Substitutions in a nanobody against the Rothia tail terminator

The target is the tail terminator from Rothia, possibly a single domain of it: MVSAFDDPVVAAVRYLRPYVRRVEGGEPDGKDYDPDELIVIVQDGGGAGEYAYQLSDTRLTFEVRSGDRGLAADTATLVDALIRDWPYRSGGVYYRGALSRPTFSPEADRRIPAYVWTVNLSFRGHSLSV

The starting nanobody, numbered sequentially along its chain, is: QVQLQESGGGLVQAGGSLRLSCTYSGQGFKILLMGWFRQAPGKERETVATILFYDDSTQYADAVKGRFTISRDNAKDTVYLEMNSLKPEDTAVYYCASVSKDSSGNAGWNWGQGTQVTVSS

Structure prediction before any mutation:
Amino acid sequence: MVSAFDDPVVAAVRYLRPYVRRVEGGEPDGKDYDPDELIVIVQDGGGAGEYAYQLSDTRLTFEVRSGDRGLAADTATLVDALIRDWPYRSGGVYYRGALSRPTFSPEADRRIPAYVWTVNLSFRGHSLSV
Amino acid sequence: QVQLQESGGGLVQAGGSLRLSCTYSGQGFKILLMGWFRQAPGKERETVATILFYDDSTQYADAVKGRFTISRDNAKDTVYLEMNSLKPEDTAVYYCASVSKDSSGNAGWNWGQGTQVTVSS
């Protein structure tokens, strides 16, 4: 049996979109982007690989930025809760824990408030057609 | 703890309208998001509409966009779902839910009991 795994960053962005207006799978780079406007950024944080043919270990790093620190903090708290609930909304994802809760880590260049944290997830693969 | 009470469900003919209400109460919490979810027999629960409390921005499932409107009235501690141009496929149990932060900064989901909406042809 051969398994394939979906991109976990894409999966997380898709899962969060019904709840958060701006969520991206990396740093935004469009000229219309306002760096002070609330954004949720999801990036691959690595992982140990597969437990078995059917599961993939993945770390995802979340960053929530806003010119309003309270909004950034509250949105980070919301996203953390949404990610913890994800296994109950979708099959094939498992929450393994977090390395930390959302932690204040402002962007150095512009002093834009930001909260950053990393969670451990496992994803179930799907069989490839042969 | 956040307590949610739904009302406004019922039977309506196709093309008709209903307004669902969800009143939230309790102490020691800050609501971050509220939303309406639905579950039809034999199907998974799906997101219908959400509202973020920090700026009242809203999001809708494609199937209801343009027909349903989520809104809130802070004076009444109530979130509404206005459902217009109802179709038989909108038949489901509708749930109100919130994500709220307690005084310790921990966030969690709270769910209402559900209210039945039935759209007859």
């Amino acid at each position: 049996m051969v398994s394939a795994f979906d991109d976990p960053v894409v999966a997380a962005v898709r899962y969060l979109r019904p709840y958060v207006r701006r969520v991206e799978g990396g740093e935004p780079d469009g000229k219309d982007y306002d760096p002070d406007e609330l954004i949720v950024i999801v990036q691959d944080g690595g992982g140990a690989g597969e437990y078995a043919y059917q599961l993939s270990d993945t770390r995802l790093t979340f960053e929530v930025r806003s010119g309003d620190r309270g909004l950034a903090a509250d949105t980070a708290t919301l996203v953390d809760a949404l990610i913890r609930d994800w296994p109950y909304r979708s099959g094939g994802v498992y929450y393994r824990g977090a390395l930390s809760r959302p932690t204040f880590s402002p962007e150095a260049d512009r002093r834009i408030p930001a909260y950053v944290w990393t969670v451990n997830l496992s994803f179930r693969g799907h069989s490839l057609s042969v | 703890q956040v307590q949610l009470q739904e009302s406004g469900g019922g039977l309506v003919q196709a093309g008709g309208s209903l307004r669902l209400s969800c009143t939230y109460s309790g102490q020691g919490f800050k609501i971050l998001l509220m939303g309406w979810f639905r579950q039809a027999p034999g199907k998974e629960r799906e997101t219908v509409a959400t509202i973020l409390f920090y700026d009242d921005s809203t999001q809708y499932a494609d199937a209801v966009k343009g027909r349903f409107t989520i809104s809130r009235d802070n004076a009444k501690d109530t979130v509404y779902l206005e459902m217009n141009s109802l179709k038989p496929e909108d038949t489901a149990v509708y749930y109100c839910a919130s994500v709220s932060k307690d005084s310790s900064g921990n966030a969690g989901w709270n769910w209402g009991q559900g209210t039945q909406v039935t759209v007859s042809s």

All structures and changes in binding described here are predictions, not measurements.

The first candidate makes L32R+L33R+Y54P in the starting binder, our initial reference. L32 rests against target D74, T77 and L78, L33 against Y19 and L78, and Y54 against L38 and L71. The prediction flags a possible large loss of affinity. No reliable pose emerges, perhaps because charged arginines suit the surface around L78 poorly and proline constrains CDR2.

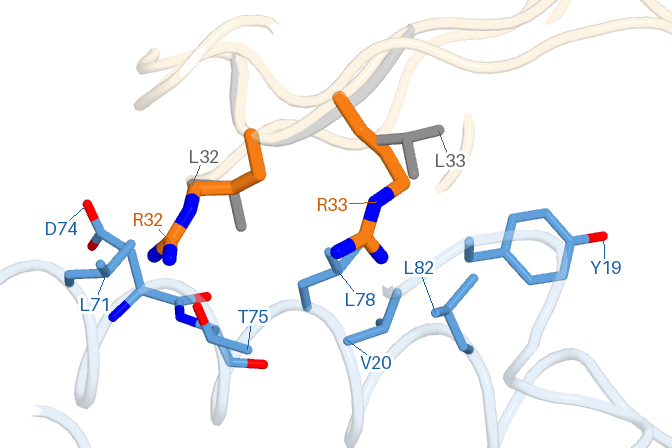
L32R+L33R laid onto the earlier pose near target Y19, D74 and L78, with old side chains gray, new ones orange and target residues blue. The close-ups each come from a single predicted structure, whose polar contacts are dashed; only those that persist from model to model count as bonds in the text.

In D55T+V99P, binder D55 starts out grazing target R21, while V99 in CDR3 lies against L78. Predicted binding strength shrinks sharply. The binder cannot be placed with confidence; proline, lacking a backbone hydrogen-bond donor, may distort the base of CDR3.

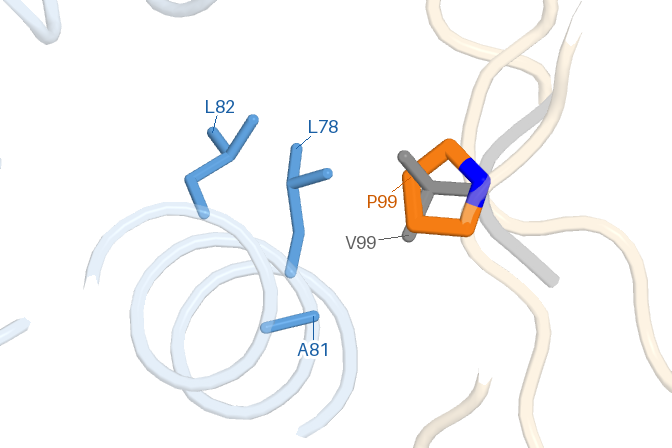
V99P beside target L78, A81 and L82.

L33V+G108S shortens a CDR1 leucine that touches target Y19 and L78 and replaces a CDR3 glycine with no lasting contact. The pair appears inconsequential for predicted binding, and the reference stays. V33 keeps L78 but loses Y19, and S108 finds no partner, suggesting that this contact with Y19 is dispensable.

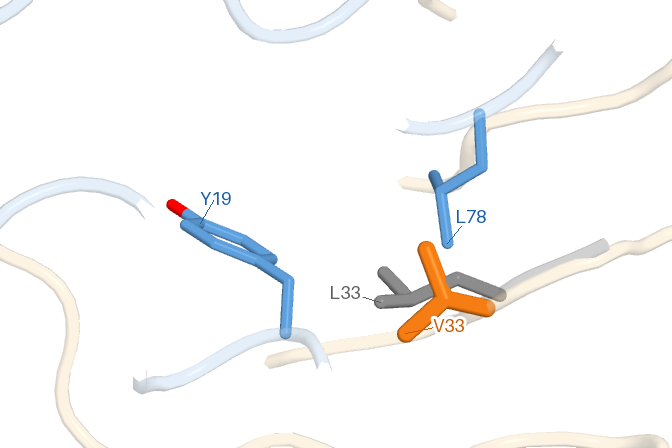
L33V with target Y19 and L78.

Next comes K30A+V99I+A107R. Binder K30 forms a salt bridge with target D74, V99 meets L78, and A107 brushes T77 and A81. Computed binding is down against the reference. I99 reaches A81 and L82 as well, and R107 hydrogen-bonds to T77, but A30 loses the bridge and R107 sits near target R101. The poorer charge pairing may outweigh the added packing.

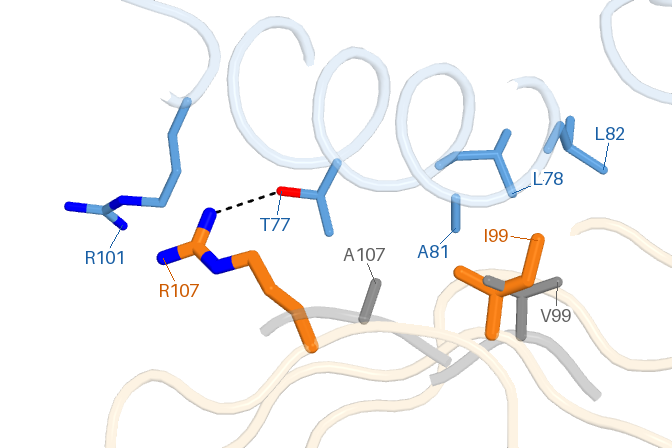
V99I+A107R among target T77, L78, A81, L82 and R101.

L32I+D56G alters the CDR1 leucine lying on target D74, T77 and L78, and a CDR2 aspartate without a steady partner. The prediction flags a possible affinity gain, and this candidate becomes the reference. I32 keeps D74 and T77, while binder Y54 leaves L38, meets G70 and hydrogen-bonds to D68. A flexible glycine might let CDR2 settle differently, although neither substitution is tested alone.

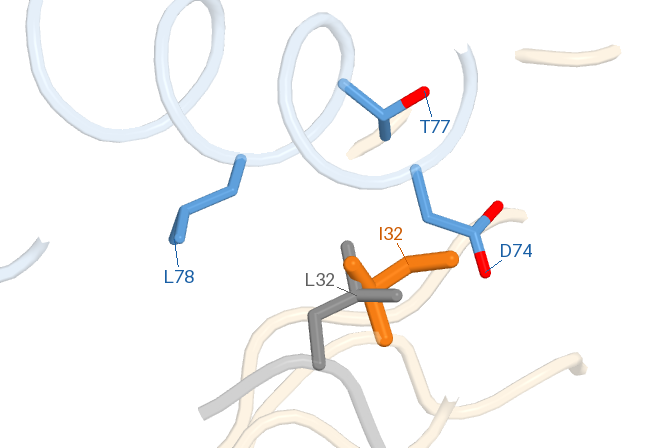
L32I beside target D74, T77 and L78.

In this reference, binder Q59 lies against target Y19 and R21, and G105 skims R101. For the Q59N+G105P variant, expected binding strength shrinks greatly. P105 presses on target R101, but the shorter N59 only grazes P18 and Y19. The pose shifts, parting binder F37 from Y19 and binder K101 from T77, which plausibly costs more than proline adds.

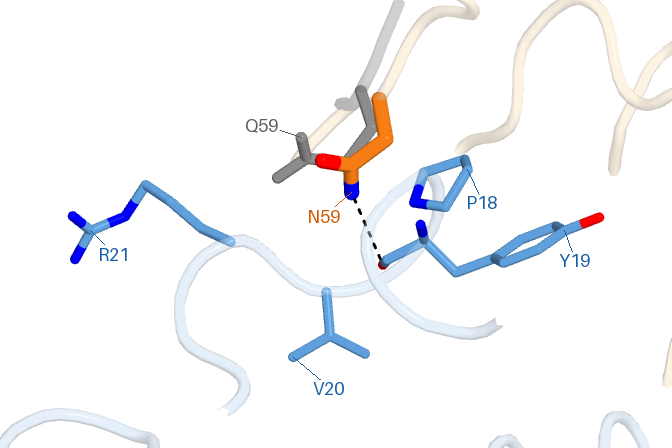
Q59N near target P18, Y19 and R21.

K30H+D55S replaces binder residues that form salt bridges with target D74 and R21, respectively. The pair appears detrimental to modelled binding. H30 still hydrogen-bonds to D74, whereas S55 has no stable contact. In this pose, largely neutral side chains seem an incomplete replacement for complementary charges.

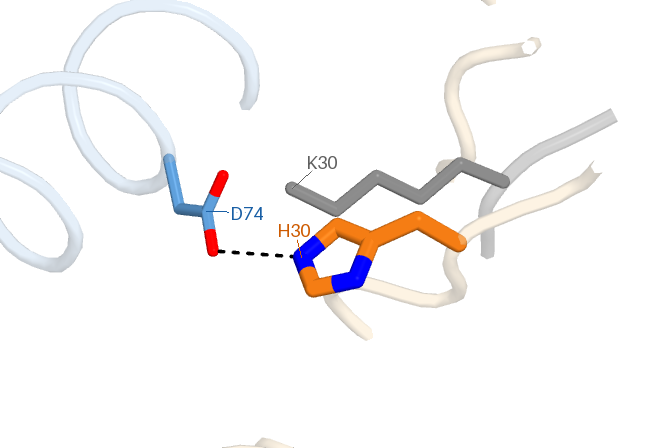
K30H with target D74.

Consider I32F+V99I+A107R. Binder I32 touches target D74 and T77, V99 touches L78 and A81, and the A107 backbone hydrogen-bonds to R84. Predicted binding falls far below the reference, with no dependable pose. All three side chains grow, so crowding against the target helix is a reasonable guess.

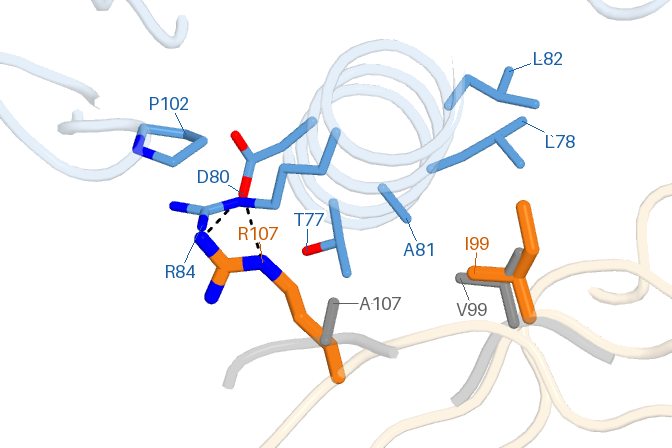
V99I+A107R near target T77, L78, A81 and R84.

Q59Y+W109Q changes the glutamine on target Y19 and R21, along with a CDR3 tryptophan that covers A81, L82, D85 and R89 and hydrogen-bonds to the A81 backbone. A possible large affinity loss is predicted. The complex is too uncertain to inspect, but glutamine probably cannot supply the nonpolar surface that the tryptophan offers.

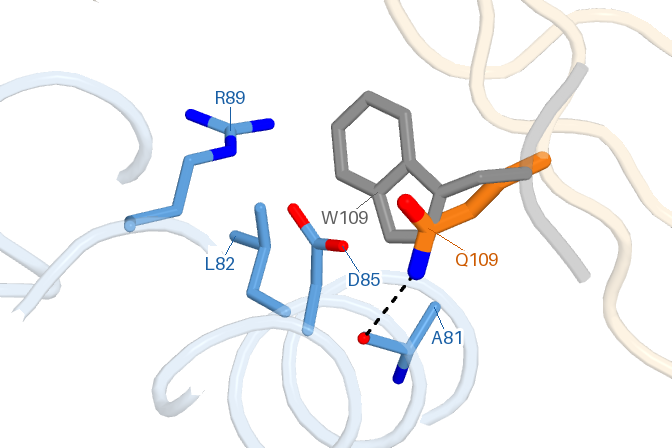
W109Q beside target A81, L82, D85 and R89.

Y54S+W109P replaces that same tryptophan and binder Y54, which hydrogen-bonds to target D68 and also lies on G70, L71 and D74. Computed binding strength shrinks steeply. No convincing pose is found; removing both aromatic side chains presumably strips packing from CDR2 and CDR3 at once.

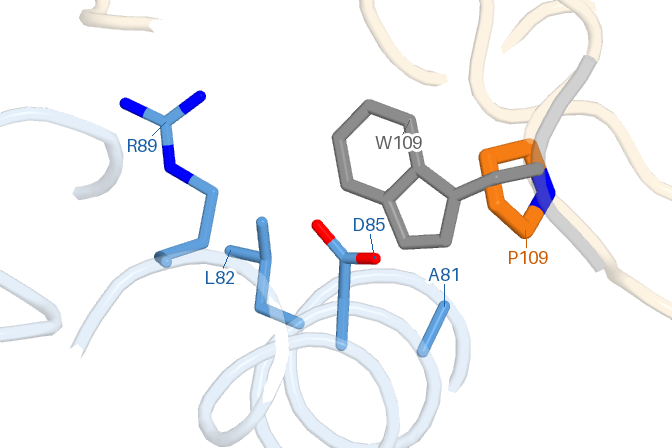
W109P with target A81, L82, D85 and R89.

Y54K+Q59Y+V99E revisits the tyrosine by target D68 and L71, the glutamine by Y19 and R21, and the valine on L78 and A81. The combination appears highly detrimental to predicted binding. Without a trustworthy pose the cause is uncertain, though burying glutamate against nonpolar residues is usually costly.

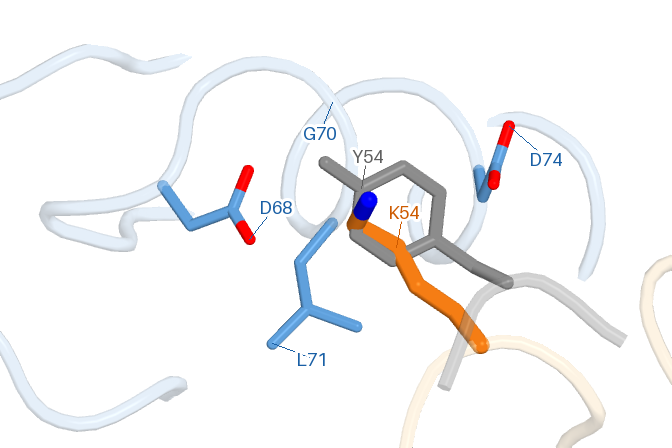
Y54K near target D68, G70, L71 and D74.

In T50V+Y54K+G105T, binder T50 initially touches target Y19, Y54 spans the patch from D68 to D74, and G105 grazes R101. Modelled binding is far down against the reference. V50 and T105 preserve the old contacts, but K54 retains only G70 and L71, and binder K101 loses T77. The missing tyrosine ring and its hydrogen bond are likely contributors, since lysine forms no salt bridge in return.

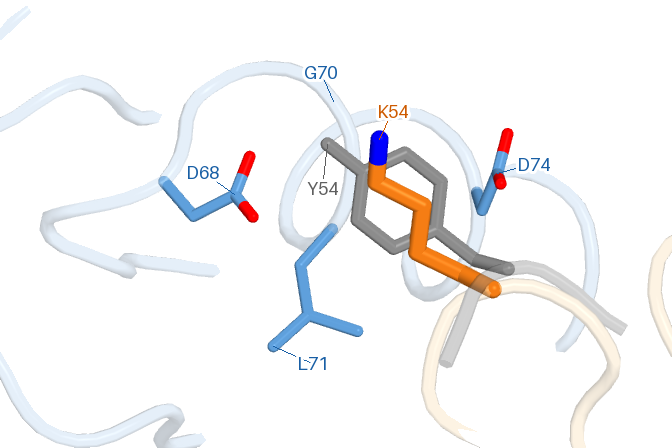
Y54K among target D68, G70, L71 and D74.

D55Q+V99W changes the aspartate paired with target R21 and the valine on L78 and A81. The calculation flags a possible large drop in affinity. It yields no reliable pose, perhaps because tryptophan is too bulky for the space that valine occupies.

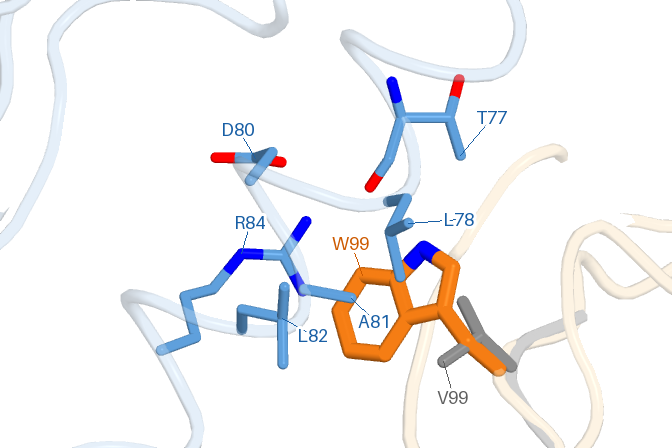
V99W laid onto the earlier pose near target T77, L78, A81 and L82.

L52S+D55Q+W109I replaces a CDR2 leucine that only skims target L71, T75 and L78, the aspartate paired with R21, and the tryptophan over A81, L82, D85 and R89. Predicted binding strength grows, and this candidate becomes the reference. The pose shifts: S52 hydrogen-bonds to D74, I109 rests on A81 and D85, and framework E44 and E46 reach target P18. The salt bridges from binder positions 30 and 55 disappear. Smaller side chains may allow a new fit that repays those losses, but no single substitution can take the credit.

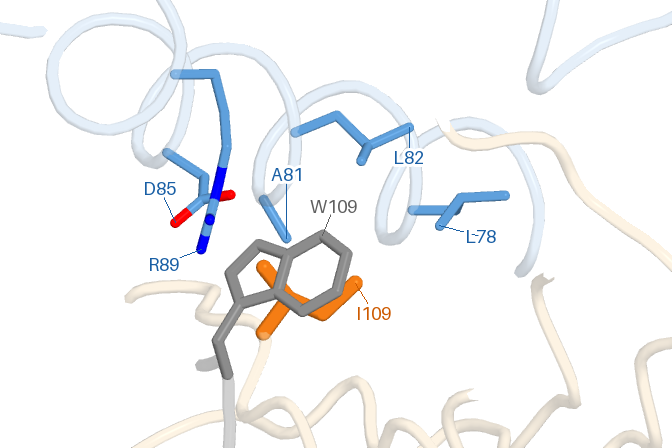
W109I beside target A81, L82, D85 and R89.

V99I+G108S+I109W restores the tryptophan within this new reference, where V99 touches target T77 and L78, G108 brushes A81, and I109 meets A81 and D85. The set appears strongly detrimental to expected binding. No pose is secure; the shifted arrangement may lack room for a bulkier CDR3.

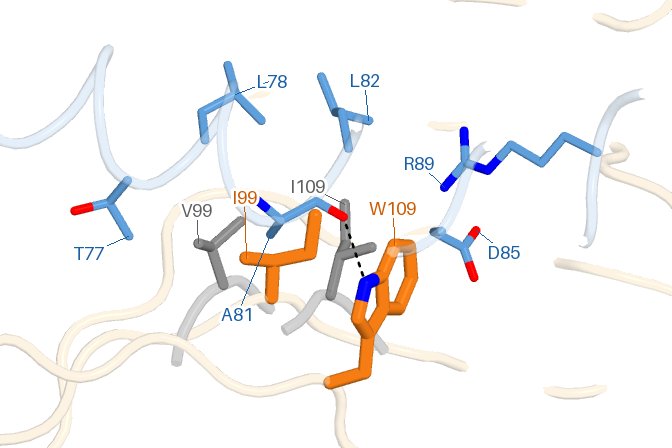
V99I+I109W near target T77, L78, A81 and D85.

Before L33F+S52F+N106S, binder L33 lies on target D74, S52 hydrogen-bonds to it, and N106 rests against R84. With the substitutions, computed binding is far below the reference. F33 moves to L78, S106 scarcely reaches R84, and framework contacts with P18 and Y19 thin out. F52 covers D74 without a hydrogen bond, which probably suits a carboxylate poorly.

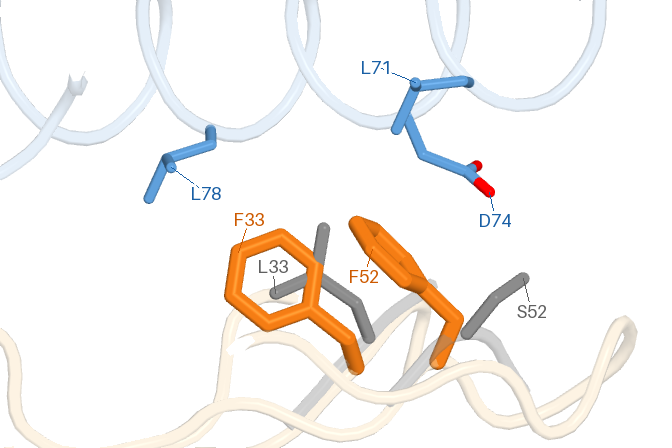
L33F+S52F with target L71, D74 and L78.

I32P+V99Y+K101R changes binder residues that all rest against target T77, with V99 also touching L78. The prediction flags a possible major loss of affinity. The binder's placement is too uncertain to reveal new contacts, but proline may distort CDR1, and the larger tyrosine and arginine may crowd the target helix around T77.

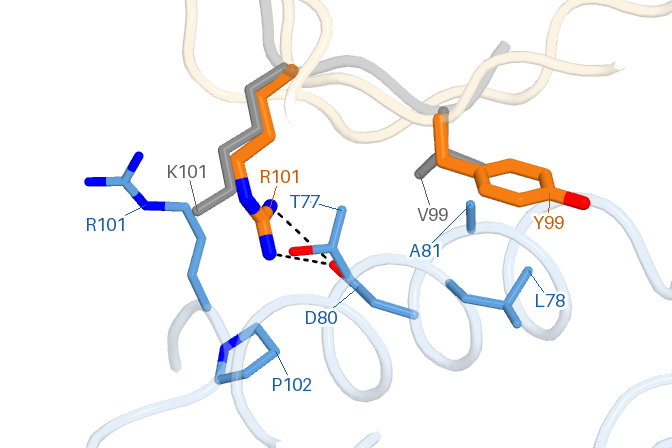
V99Y+K101R near target T77, L78, D80, A81 and R101.

S52F+Q55L+N106I puts nonpolar side chains where binder S52 bonds to target D74, Q55 grazes D68 and G70, and N106 touches R84. Predicted binding strength shrinks markedly. In a shifted pose, F52 lies on L71, D74, T75 and L78, L55 on G70 and D74, and I106 on A81, L82 and R89. Binder V99, however, leaves T77 and L78. The new contacts apparently fail to repay that loss and the missing S52 hydrogen bond.

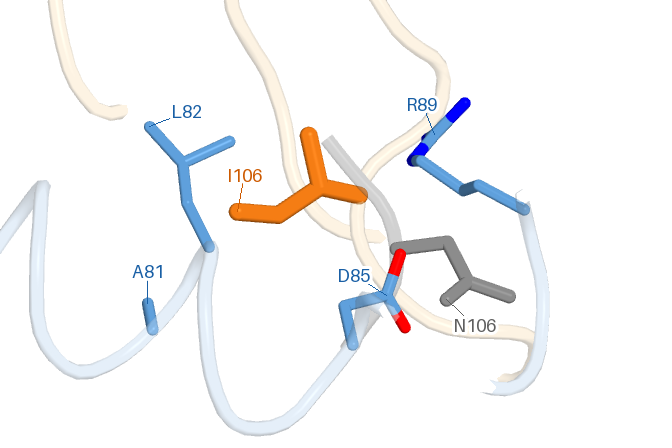
N106I near target A81, L82, D85 and R89, with the old binder laid onto the new pose.

The best design overall carries L32I+D56G and L52S+D55Q+W109I, and is predicted, with a confident interface, to bind far better than the start: QVQLQESGGGLVQAGGSLRLSCTYSGQGFKIILMGWFRQAPGKERETVATISFYQGSTQYADAVKGRFTISRDNAKDTVYLEMNSLKPEDTAVYYCASVSKDSSGNAGINWGQGTQVTVSS

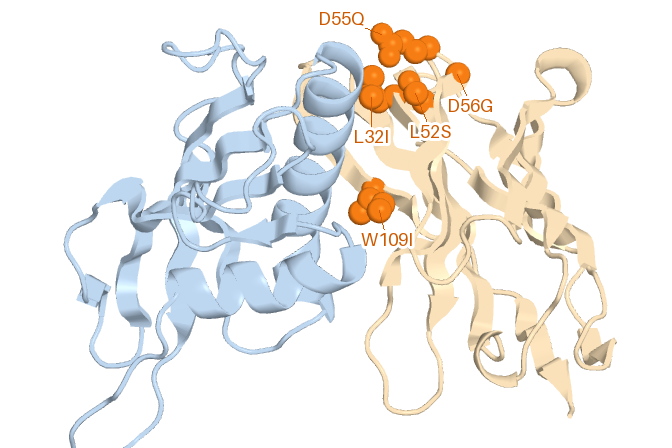
The final complex, with the target pale blue, the binder pale orange and side chains that differ from the start as orange spheres.

The predictions favor compact side chains along the target helix from D74 to D85. Binder I32, V99, A107 and I109 supply modest nonpolar surfaces against T77, L78 and A81, while the small, polar S52 hydrogen-bonds to D74. Binder Q59 on L71, K101 on T77 and N106 on R84 extend the contact. The framework also takes part: F37, E44, E46 and T47 gather around target P18 and Y19, D62 pairs with R21, and W111 hydrogen-bonds to D85.

Because substitutions always come in groups, the cautions are inferences. The predictions favor keeping valine at binder position 99, a nonpolar residue at 109, and tyrosine at 54, although the evidence for that tyrosine comes from earlier poses. They disfavor phenylalanine at 52, arginine at 32, 33 or 107, and proline at the loop positions tried. Giving up a salt bridge to target D74 or R21 accompanies a predicted gain only when a new fit provides other partners, and extra bulk that displaces existing contacts is best avoided.